The binder covered a basic surface of the ribonuclease P protein component from Psychroflexus, where lysine- and arginine-rich loops and helices border a patch of hydrophobic side chains. It was a helical minibinder of 94 residues that met this target mainly through its first and fourth helices and its C-terminal tail.

Target sequence: MAKQTIYKTERLKSRKAIDRLFSQRQFNKAFPLKLQYEITTNTHHQFAVVVPKRLHKHAVDRNKIKRQIREAFRLQKHELQQKVHFNMMFIYTSPQQLQFEQIFKAVKRHISFLNQLKS

Starting binder sequence: GRDEREAQIMLELFALFDDPEIEAKAPRVRALIVEMLDISIERYREEGDTKKAREAAELKAEILRKAKNGEETANQALGKVLKFMFYAEGTIDV

Co-folded model of the target and the binder:
């Protein structure tokens, strides 16, 4: 349980880093999540979550989806086994509120993708 | 309605953002961006958020000016609009 805690240092906060993620074409798709990513020299991974208001107009629904994505990553982040560390932005691209299992599987596919990248 | 149109635009913009041929579709990308920004300006004004409305209008003007001058790719313009919207709407969880 403690090994899967999301620490404050794992939250991607840098505006410059988020700007780079939006300007780069480094991404992976695993419905219902798009992952924007970059390789960094940081000593840990950082991630952010986006649930578009134009697809989910009610804040309570967006907050639930954000929690599901964070939980899915929290449970699986130990499976990231690359030597490098990433900045990551998970974007929810479905207009529907999907089941946690679907979000969990998507995160698993993104982690597998990141592990396969050549460093 | 307006809500449905916003969702349609967002889904198409996501597909275009993924498209390796996005620059061949630059006029479509820019038309969708302008339409989304126009809808956003209208909503921000209805909400009384004159700062966000002004910022959206300024971004629209910048995108149109840079397109005319060849100063910005469709991918760059789309990335700026998505970033603006996600920050303005508080949807990036940082």
């Amino acid at each position: 349980m403690a090994k899967q805690t999301i620490y404050k240092t794992e939250r991607l906060k840098s505006r410059k880093a988020i700007d780079r993620l939006f300007s780069q074409r480094q991404f992976n798709k695993a419905f219902p999540l798009k992952l924007q990513y970059e390789i960094t020299t940081n000593t840990h991974h950082q991630f952010a979550v986006v649930v578009p208001k134009r697809l989910h107009k009610h804040a309570v629904d967006r907050n639930k989806i954000k929690r599901q994505i964070r939980e899915a990553f929290r449970l699986q982040k130990h499976e990231l086994q690359q030597k490098v560390h990433f900045n990551m932005m998970f974007i929810y691209t479905s207009p529907q509120q999907l089941q946690f299992e679907q979000i969990f599987k998507a995160v698993k596919r993104h982690i597998s993708f990141l592990n396969q990248l050549k460093s | 309605g307006r809500d449905e149109r916003e969702a349609q635009i967002m889904l198409e913009l996501f597909a275009l953002f993924d498209d390796p041929e996005i620059e061949a579709k630059a006029p479509r990308v820019r038309a969708l961006i302008v339409e989304m920004l126009d809808i956003s300006i209208e909503r921000y004004r209805e909400e009384g958020d004159t700062k966000k409305a002004r910022e959206a209008a300024e971004l629209k003007a910048e995108i149109l000016r840079k397109a005319k001058n060849g100063e910005e790719t469709a991918n760059q313009a789309l990335g700026k609009v998505l970033k603006f919207m996600f920050y303005a709407e508080g949807t990036i969880d940082v």

Each variant added two mutations to the running best, initially the starting design. All structures, and all verdicts on whether binding grew, shrank or stayed level, were computed rather than measured.

## Variant 1: E89K and I92L

The binder's Glu89, in helix 4, lay against target Lys53 and formed a salt bridge with Arg54, while its tail residue Ile92 touched target Ile18 and Val50. Should both mutations be made, the prediction ran, recognition of the target would deteriorate.

Lys89 lost the salt bridge, and Leu92 kept only target Ile18. A positive charge beside a basic loop and a looser hydrophobic fit could each have contributed. The pair was dropped.

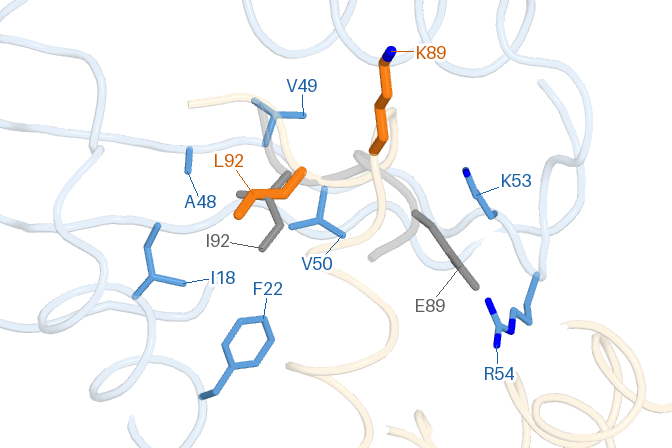
I92L and E89K near target Ile18, Val50, Lys53 and Arg54, with old side chains gray, new ones orange and target residues blue. These views use one predicted model apiece and draw its polar contacts as dashes; the description keeps to bonds found in a majority of the models.

## Variant 2: L11F and F17T

In binder helix 1, Leu11 rested on target Leu55 and Pro95, and Phe17 made a backbone hydrogen bond to target Arg25. With these mutations introduced, predicted affinity fell sharply.

Phe11 no longer engaged target Leu55, and Thr17 bonded to target Lys34 instead of Arg25. The rigid ring may have fitted poorly at position 11, or threonine may have been too small at 17. Neither was kept.

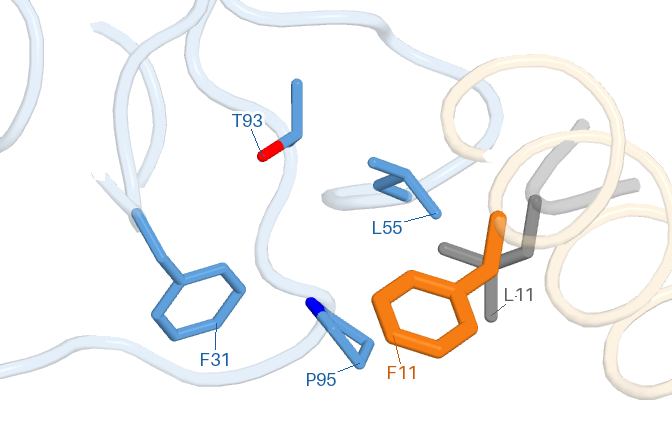
L11F beside target Phe31, Leu55, Thr93 and Pro95.

## Variant 3: F17L and I92F

This pair replaced binder Phe17, with its backbone bond to target Arg25, and binder Ile92, seated on target Ile18 and Val50. A binder carrying both was expected to lose affinity.

Leu17 added contact with target Lys34, and Phe92 spread onto target Phe22 and Met89, but binder Asp18 and Asp19 lost their backbone bonds to target Arg25. Extra packing may not pay when neighbouring bonds are disturbed, and the starting design stayed.

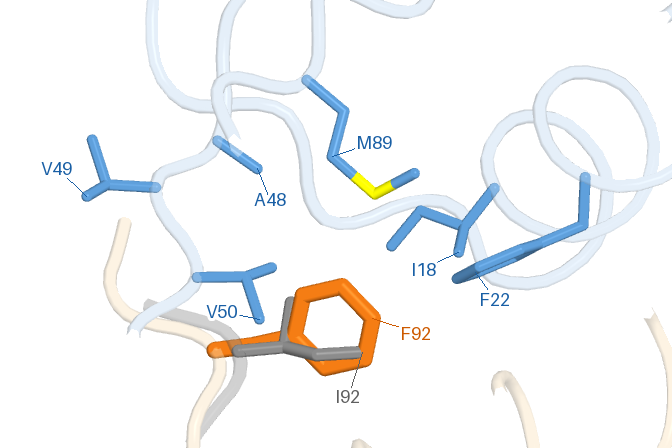
I92F among target Ile18, Phe22, Val50 and Met89.

## Variant 4: E6I and D18E

Both helix 1 acids formed salt bridges, Glu6 with target Arg54 and Asp18 with target Lys29 and Lys34. This variant's modelled binding underperformed the running best.

Ile6 still touched target Arg54 but could not pair with its charge, and the longer Glu18 bridged only to target Lys29. Binder Asp3 also lost its bridge to target Lys57. Weaker charge pairing probably counted against this variant, which was discarded.

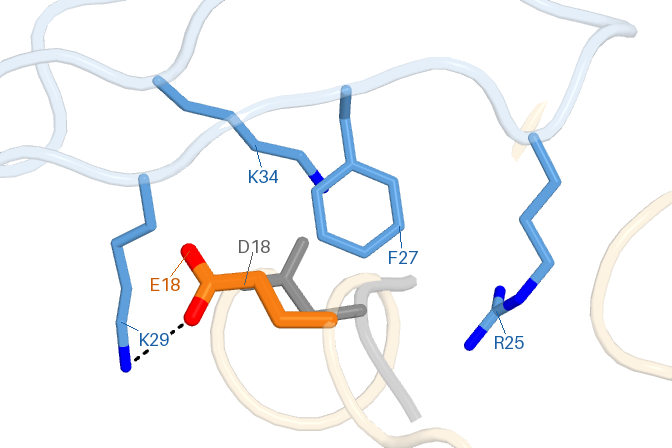
D18E with target Arg25, Phe27, Lys29 and Lys34.

## Variant 5: E47Y and I92V

Glu47, in binder helix 2, only grazed target Lys53, whereas binder Ile92 nestled against target Ile18 and Val50. The bottom line was poorer predicted binding.

Tyr47 found no lasting contact, and the shorter Val92 scarcely reached the hydrophobic patch. Leucine, phenylalanine and valine had now each appeared at position 92 in a rejected pair, suggesting that isoleucine's shape suited the site, though none was tested alone.

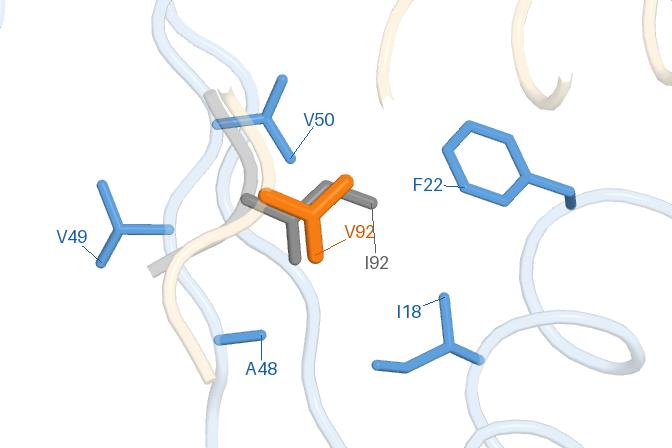
I92V facing target Ile18, Phe22, Val49 and Val50.

## Variant 6: D18S and T91V

Binder Asp18 touched target Phe27 and bridged to Lys29 and Lys34. In the tail, Thr91 lay against target Val51 and Lys53, its backbone bonded to Lys66. The predicted call was enhanced binding, making this the running best.

Ser18 traded the salt bridges for a hydrogen bond to target Lys34. Val91 leaned on target Lys53 and Arg62, while binder Ile92 gained target Phe22. The tail may have settled more snugly, but neither mutation could be credited separately.

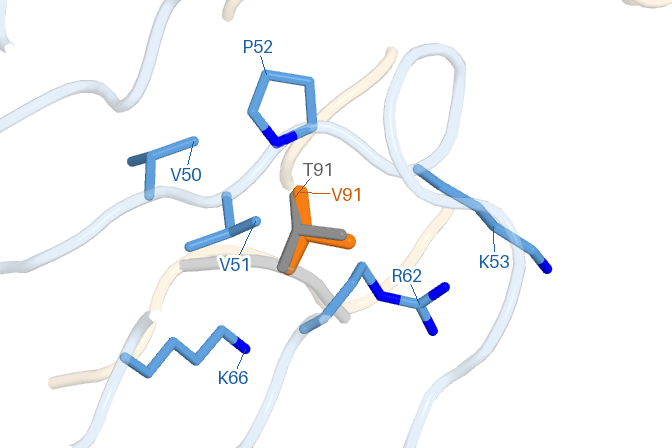
T91V alongside target Val51, Lys53, Arg62 and Lys66.

## Variant 7: F17W and E89D

In the new running best, Phe17 offered just a backbone hydrogen bond to target Lys34, and Glu89 engaged target Lys53 and Arg54. Were both mutations made, recognition of the target was predicted to improve.

Trp17 stretched across target Phe22, Lys34, Gln36 and Ile91, with a backbone bond to Arg25. Asp89 preserved the glutamate's contacts, and binder Tyr44 gained a hydrogen bond to target Arg54. The broad indole plausibly filled unused space, although the shorter acid may also have helped. Both mutations were carried forward.

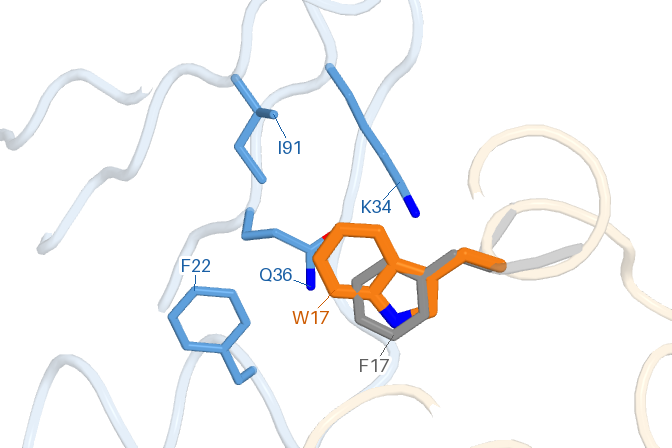
F17W against target Phe22, Lys34, Gln36 and Ile91.

## Variant 8: S18D and V94Q

Binder Ser18 touched target Phe27 and Lys29 and bonded to Lys34, and the binder's terminal Val94 rested on target Leu12 and Lys13. With this pair introduced, computed affinity held steady.

Asp18 regained its salt bridges but left target Phe27, and Gln94 hydrogen-bonded to the target backbone at Leu12 and Lys13. Such polar bonds may only have repaid the cost of shedding water. The running best stood.

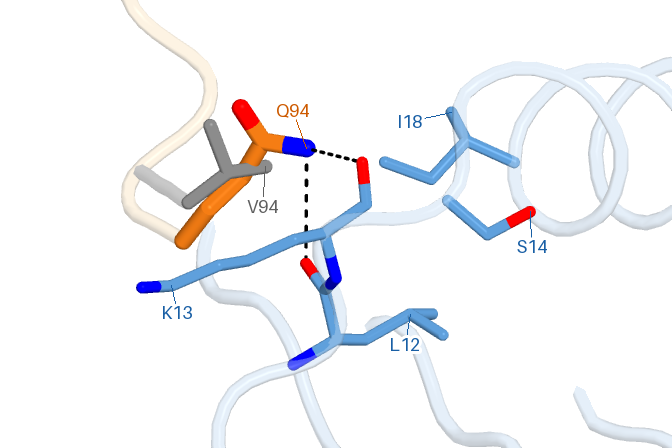
V94Q near target Leu12, Lys13, Ser14 and Ile18.

## Variant 9: D19E and V91L

The binder's Asp19, just past helix 1, made a backbone bond to target Arg25, and its Val91 touched target Lys53 and Arg62. Should the binder carry these mutations, its affinity was expected to fall.

Glu19 kept the bond, and Leu91 added target Val50 and Pro52. The contacts did not explain the decline, and the pair was set aside.

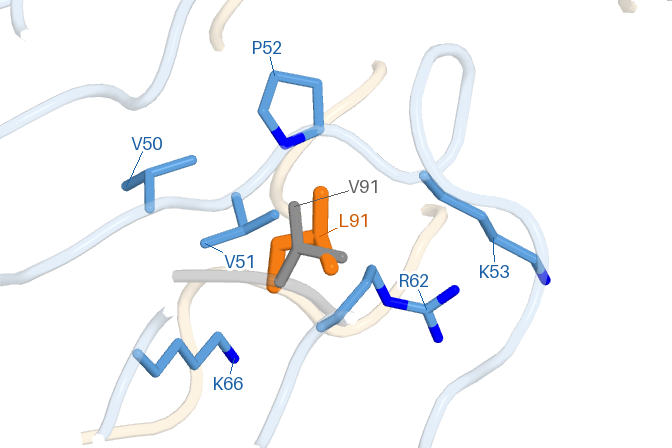
V91L beside target Val50, Pro52, Lys53 and Arg62.

## Variant 10: P20K and R43K

Binder loop residue Pro20 brushed target Arg25, while Arg43, in binder helix 2, sat near the like charge of target Lys57. The variant's predicted binding paralleled the running best, which was retained.

Lys20 remained marginal, and Lys43 had no persistent partner. Both positions seemed too peripheral to matter much.

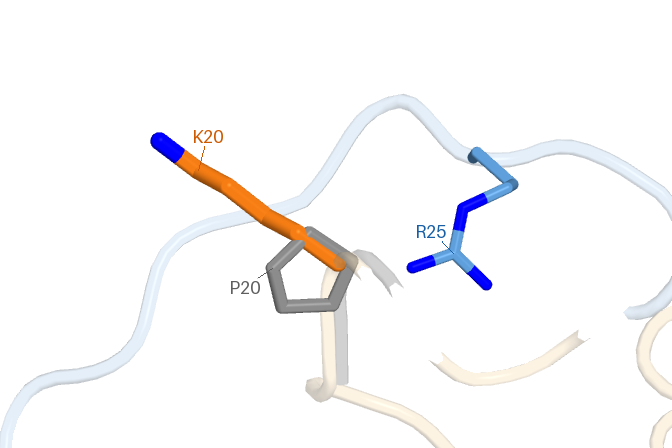
P20K next to target Arg25.

## Variant 11: S40Q and V91D

Ser40, in binder helix 2, hydrogen-bonded to target Arg54, and binder Val91 lay along target Lys53 and Arg62. On balance, predicted binding was unaffected.

Gln40 kept its bond, and Asp91 formed hydrogen bonds with target Val51, Lys53 and Lys66. Binder Tyr44, however, lost its bond to target Arg54, so gains and losses may have cancelled. Neither mutation was adopted.

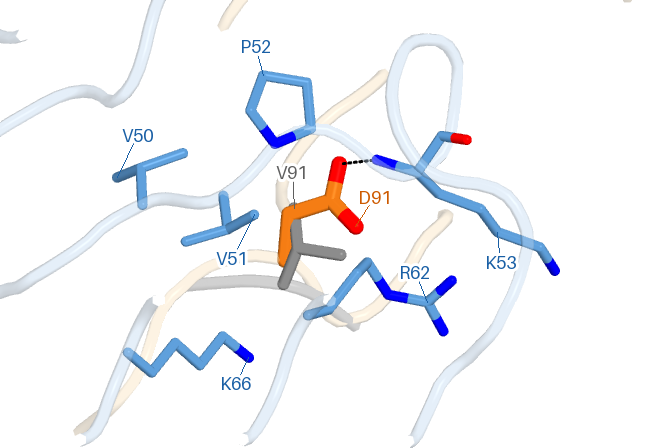
V91D with target Val51, Pro52, Lys53 and Lys66.

## Variant 12: P20Y and V91A

Binder Pro20 hardly reached target Arg25, and binder Val91 contacted target Lys53 and Arg62. The computed verdict was no real change in binding, so the running best remained.

Tyr20 merely skimmed target Arg25 and Phe27. Ala91 gave up valine's packing but paired backbone to backbone with target Val51, suggesting that the valine side chain was dispensable.

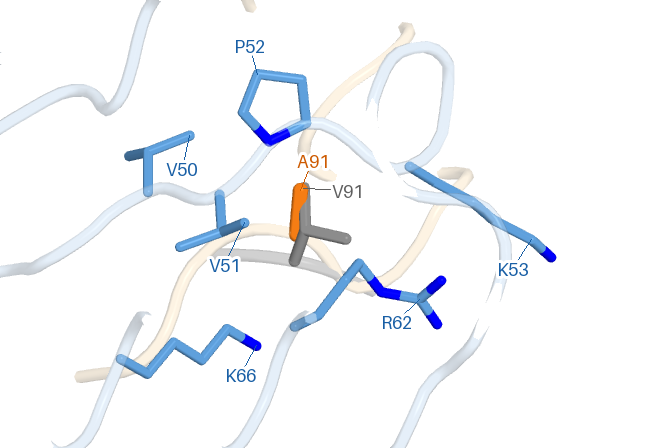
V91A near target Val51, Lys53 and Arg62.

## Variant 13: R43I and Y87F

Binder Arg43 lay close to target Lys57, and Tyr87, in binder helix 4, covered target Arg15 and Ile18, hydrogen-bonding to the arginine. With both mutations made, recognition was predicted to continue essentially unaltered.

Ile43 made no stable contact, and Phe87 kept the packing without the bond. Neither the hydroxyl nor the charge repulsion appeared important, unless their effects offset. The pair was not kept.

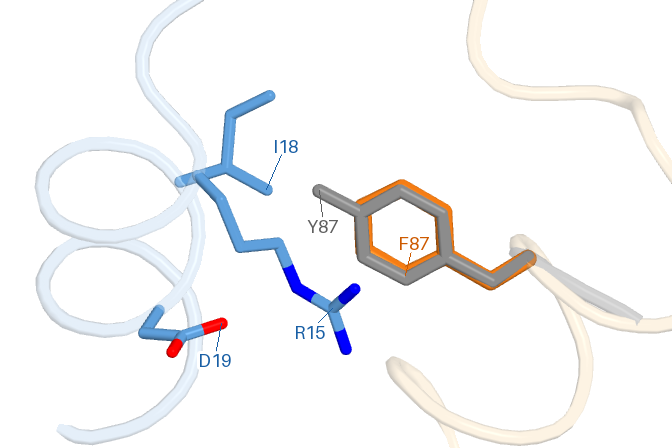
Y87F facing target Arg15, Ile18 and Asp19.

## Variant 14: A7R and Y87T

Ala7, in binder helix 1, lightly touched target Arg54 and Leu55, while binder Tyr87 sat on target Arg15 and Ile18. After these substitutions, modelled affinity stayed about level.

Arg7 reached target Leu55 and Pro95, whereas Thr87 lost steady contact. New packing at one site may have compensated for its loss at the other. The running best was unchanged.

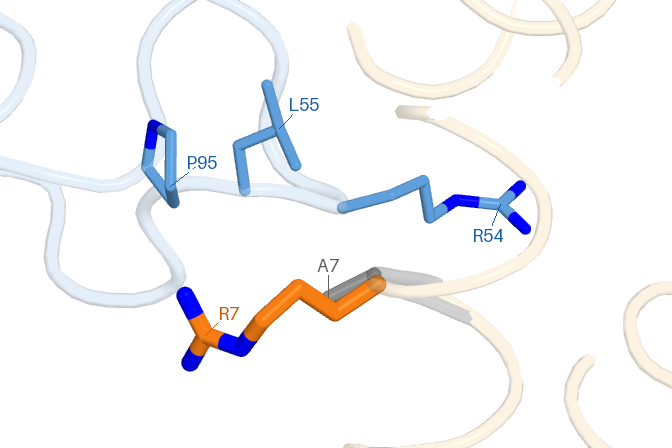
A7R beside target Arg54, Leu55 and Pro95.

## Variant 15: E6H and D93Y

Binder Glu6 bridged to target Arg54 and Lys57. Tail residue Asp93 bridged to target Arg70, touched Lys66 and paired with the backbone of Val49. A binder bearing both mutations was expected to hold its affinity.

Those salt bridges vanished, but His6 still touched target Arg54, and Tyr93 kept the backbone bond while lying across target Val49, Val51 and Lys66. Aromatic packing perhaps replaced the lost attraction. The variant was not taken forward.

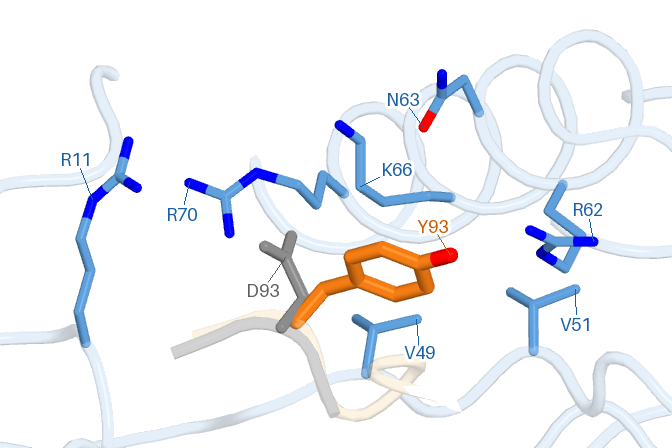
D93Y among target Val49, Val51, Lys66 and Arg70.

## Variant 16: E72M and V91D

Glu72, in a binder loop, had no regular target partner, and binder Val91 met target Lys53 and Arg62. This variant's computed binding roughly matched the running best without displacing it.

Met72 stayed off the interface, and Asp91 again bonded to target Val51, Lys53 and Lys66. With so uninvolved a companion mutation, aspartate and valine looked interchangeable here.

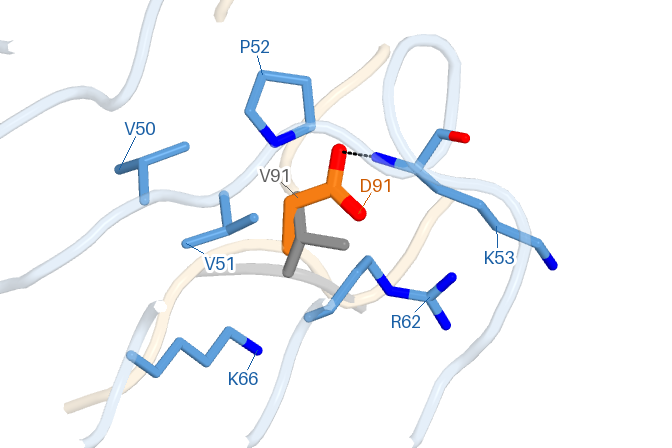
V91D alongside target Val51, Lys53, Arg62 and Lys66.

## Variant 17: M85Q and V91D

Met85, in binder helix 4, rested against target Arg54, and binder Val91 against target Lys53 and Arg62. The upshot was little change in predicted binding, and neither mutation was retained.

Gln85 preserved the contact, suggesting that a polar chain of similar length could serve. Asp91 bonded to the target backbone at Val51 and Lys53, again without evident benefit.

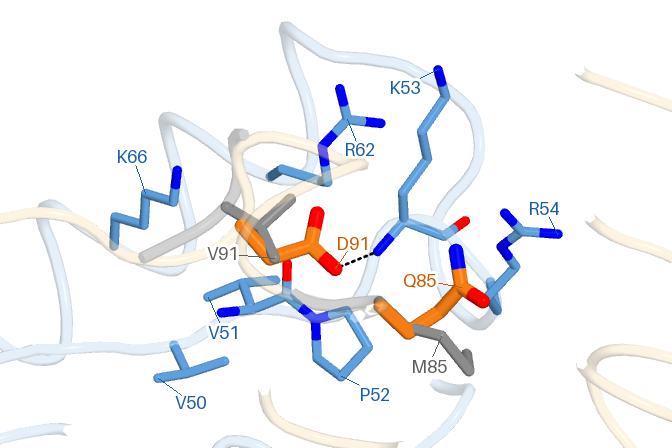
V91D and M85Q near target Val51, Pro52, Lys53 and Arg54.

## What the target favored

The overall best was variant 7, carrying F17W, D18S, E89D and T91V. Its predicted binding was far better than the starting design's, and its interface was modelled with confidence.

Final binder sequence: GRDEREAQIMLELFALWSDPEIEAKAPRVRALIVEMLDISIERYREEGDTKKAREAAELKAEILRKAKNGEETANQALGKVLKFMFYADGVIDV

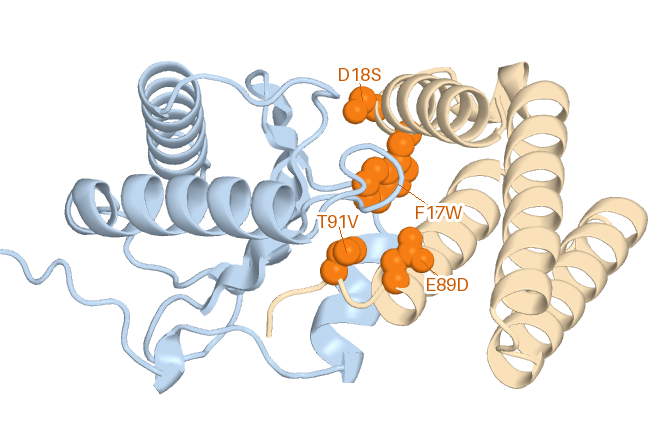
The whole final complex, with the target pale blue, the binder pale orange and side chains that differ from the start as orange spheres.

The predictions favored a hydrophobic centre with a polar rim. Binder Met10, Leu11 and Phe14 gathered around target Leu55, while binder Trp17, Leu82, Phe86 and Ile92 converged on target Phe22. Among those varied, the preferred residues were leucine at 11, a large aromatic at 17 and isoleucine at 92, although paired mutations left individual credit uncertain.

At the rim, the favored binder offered an acid at 89 to target Arg54, a short polar side chain at 18 to target Lys34, and the backbone of 93 to target Val49. Binder position 91 accepted compact valine, alanine or aspartate, and positions 20, 43 and 87 tolerated varied chemistry.

The predictions argued against lysine at 89, leucine at 91, phenylalanine at 11, smaller residues at 17, replacing Ile92, or combining isoleucine at 6 with glutamate at 18. Added contacts alone were no reliable guide to better predicted binding.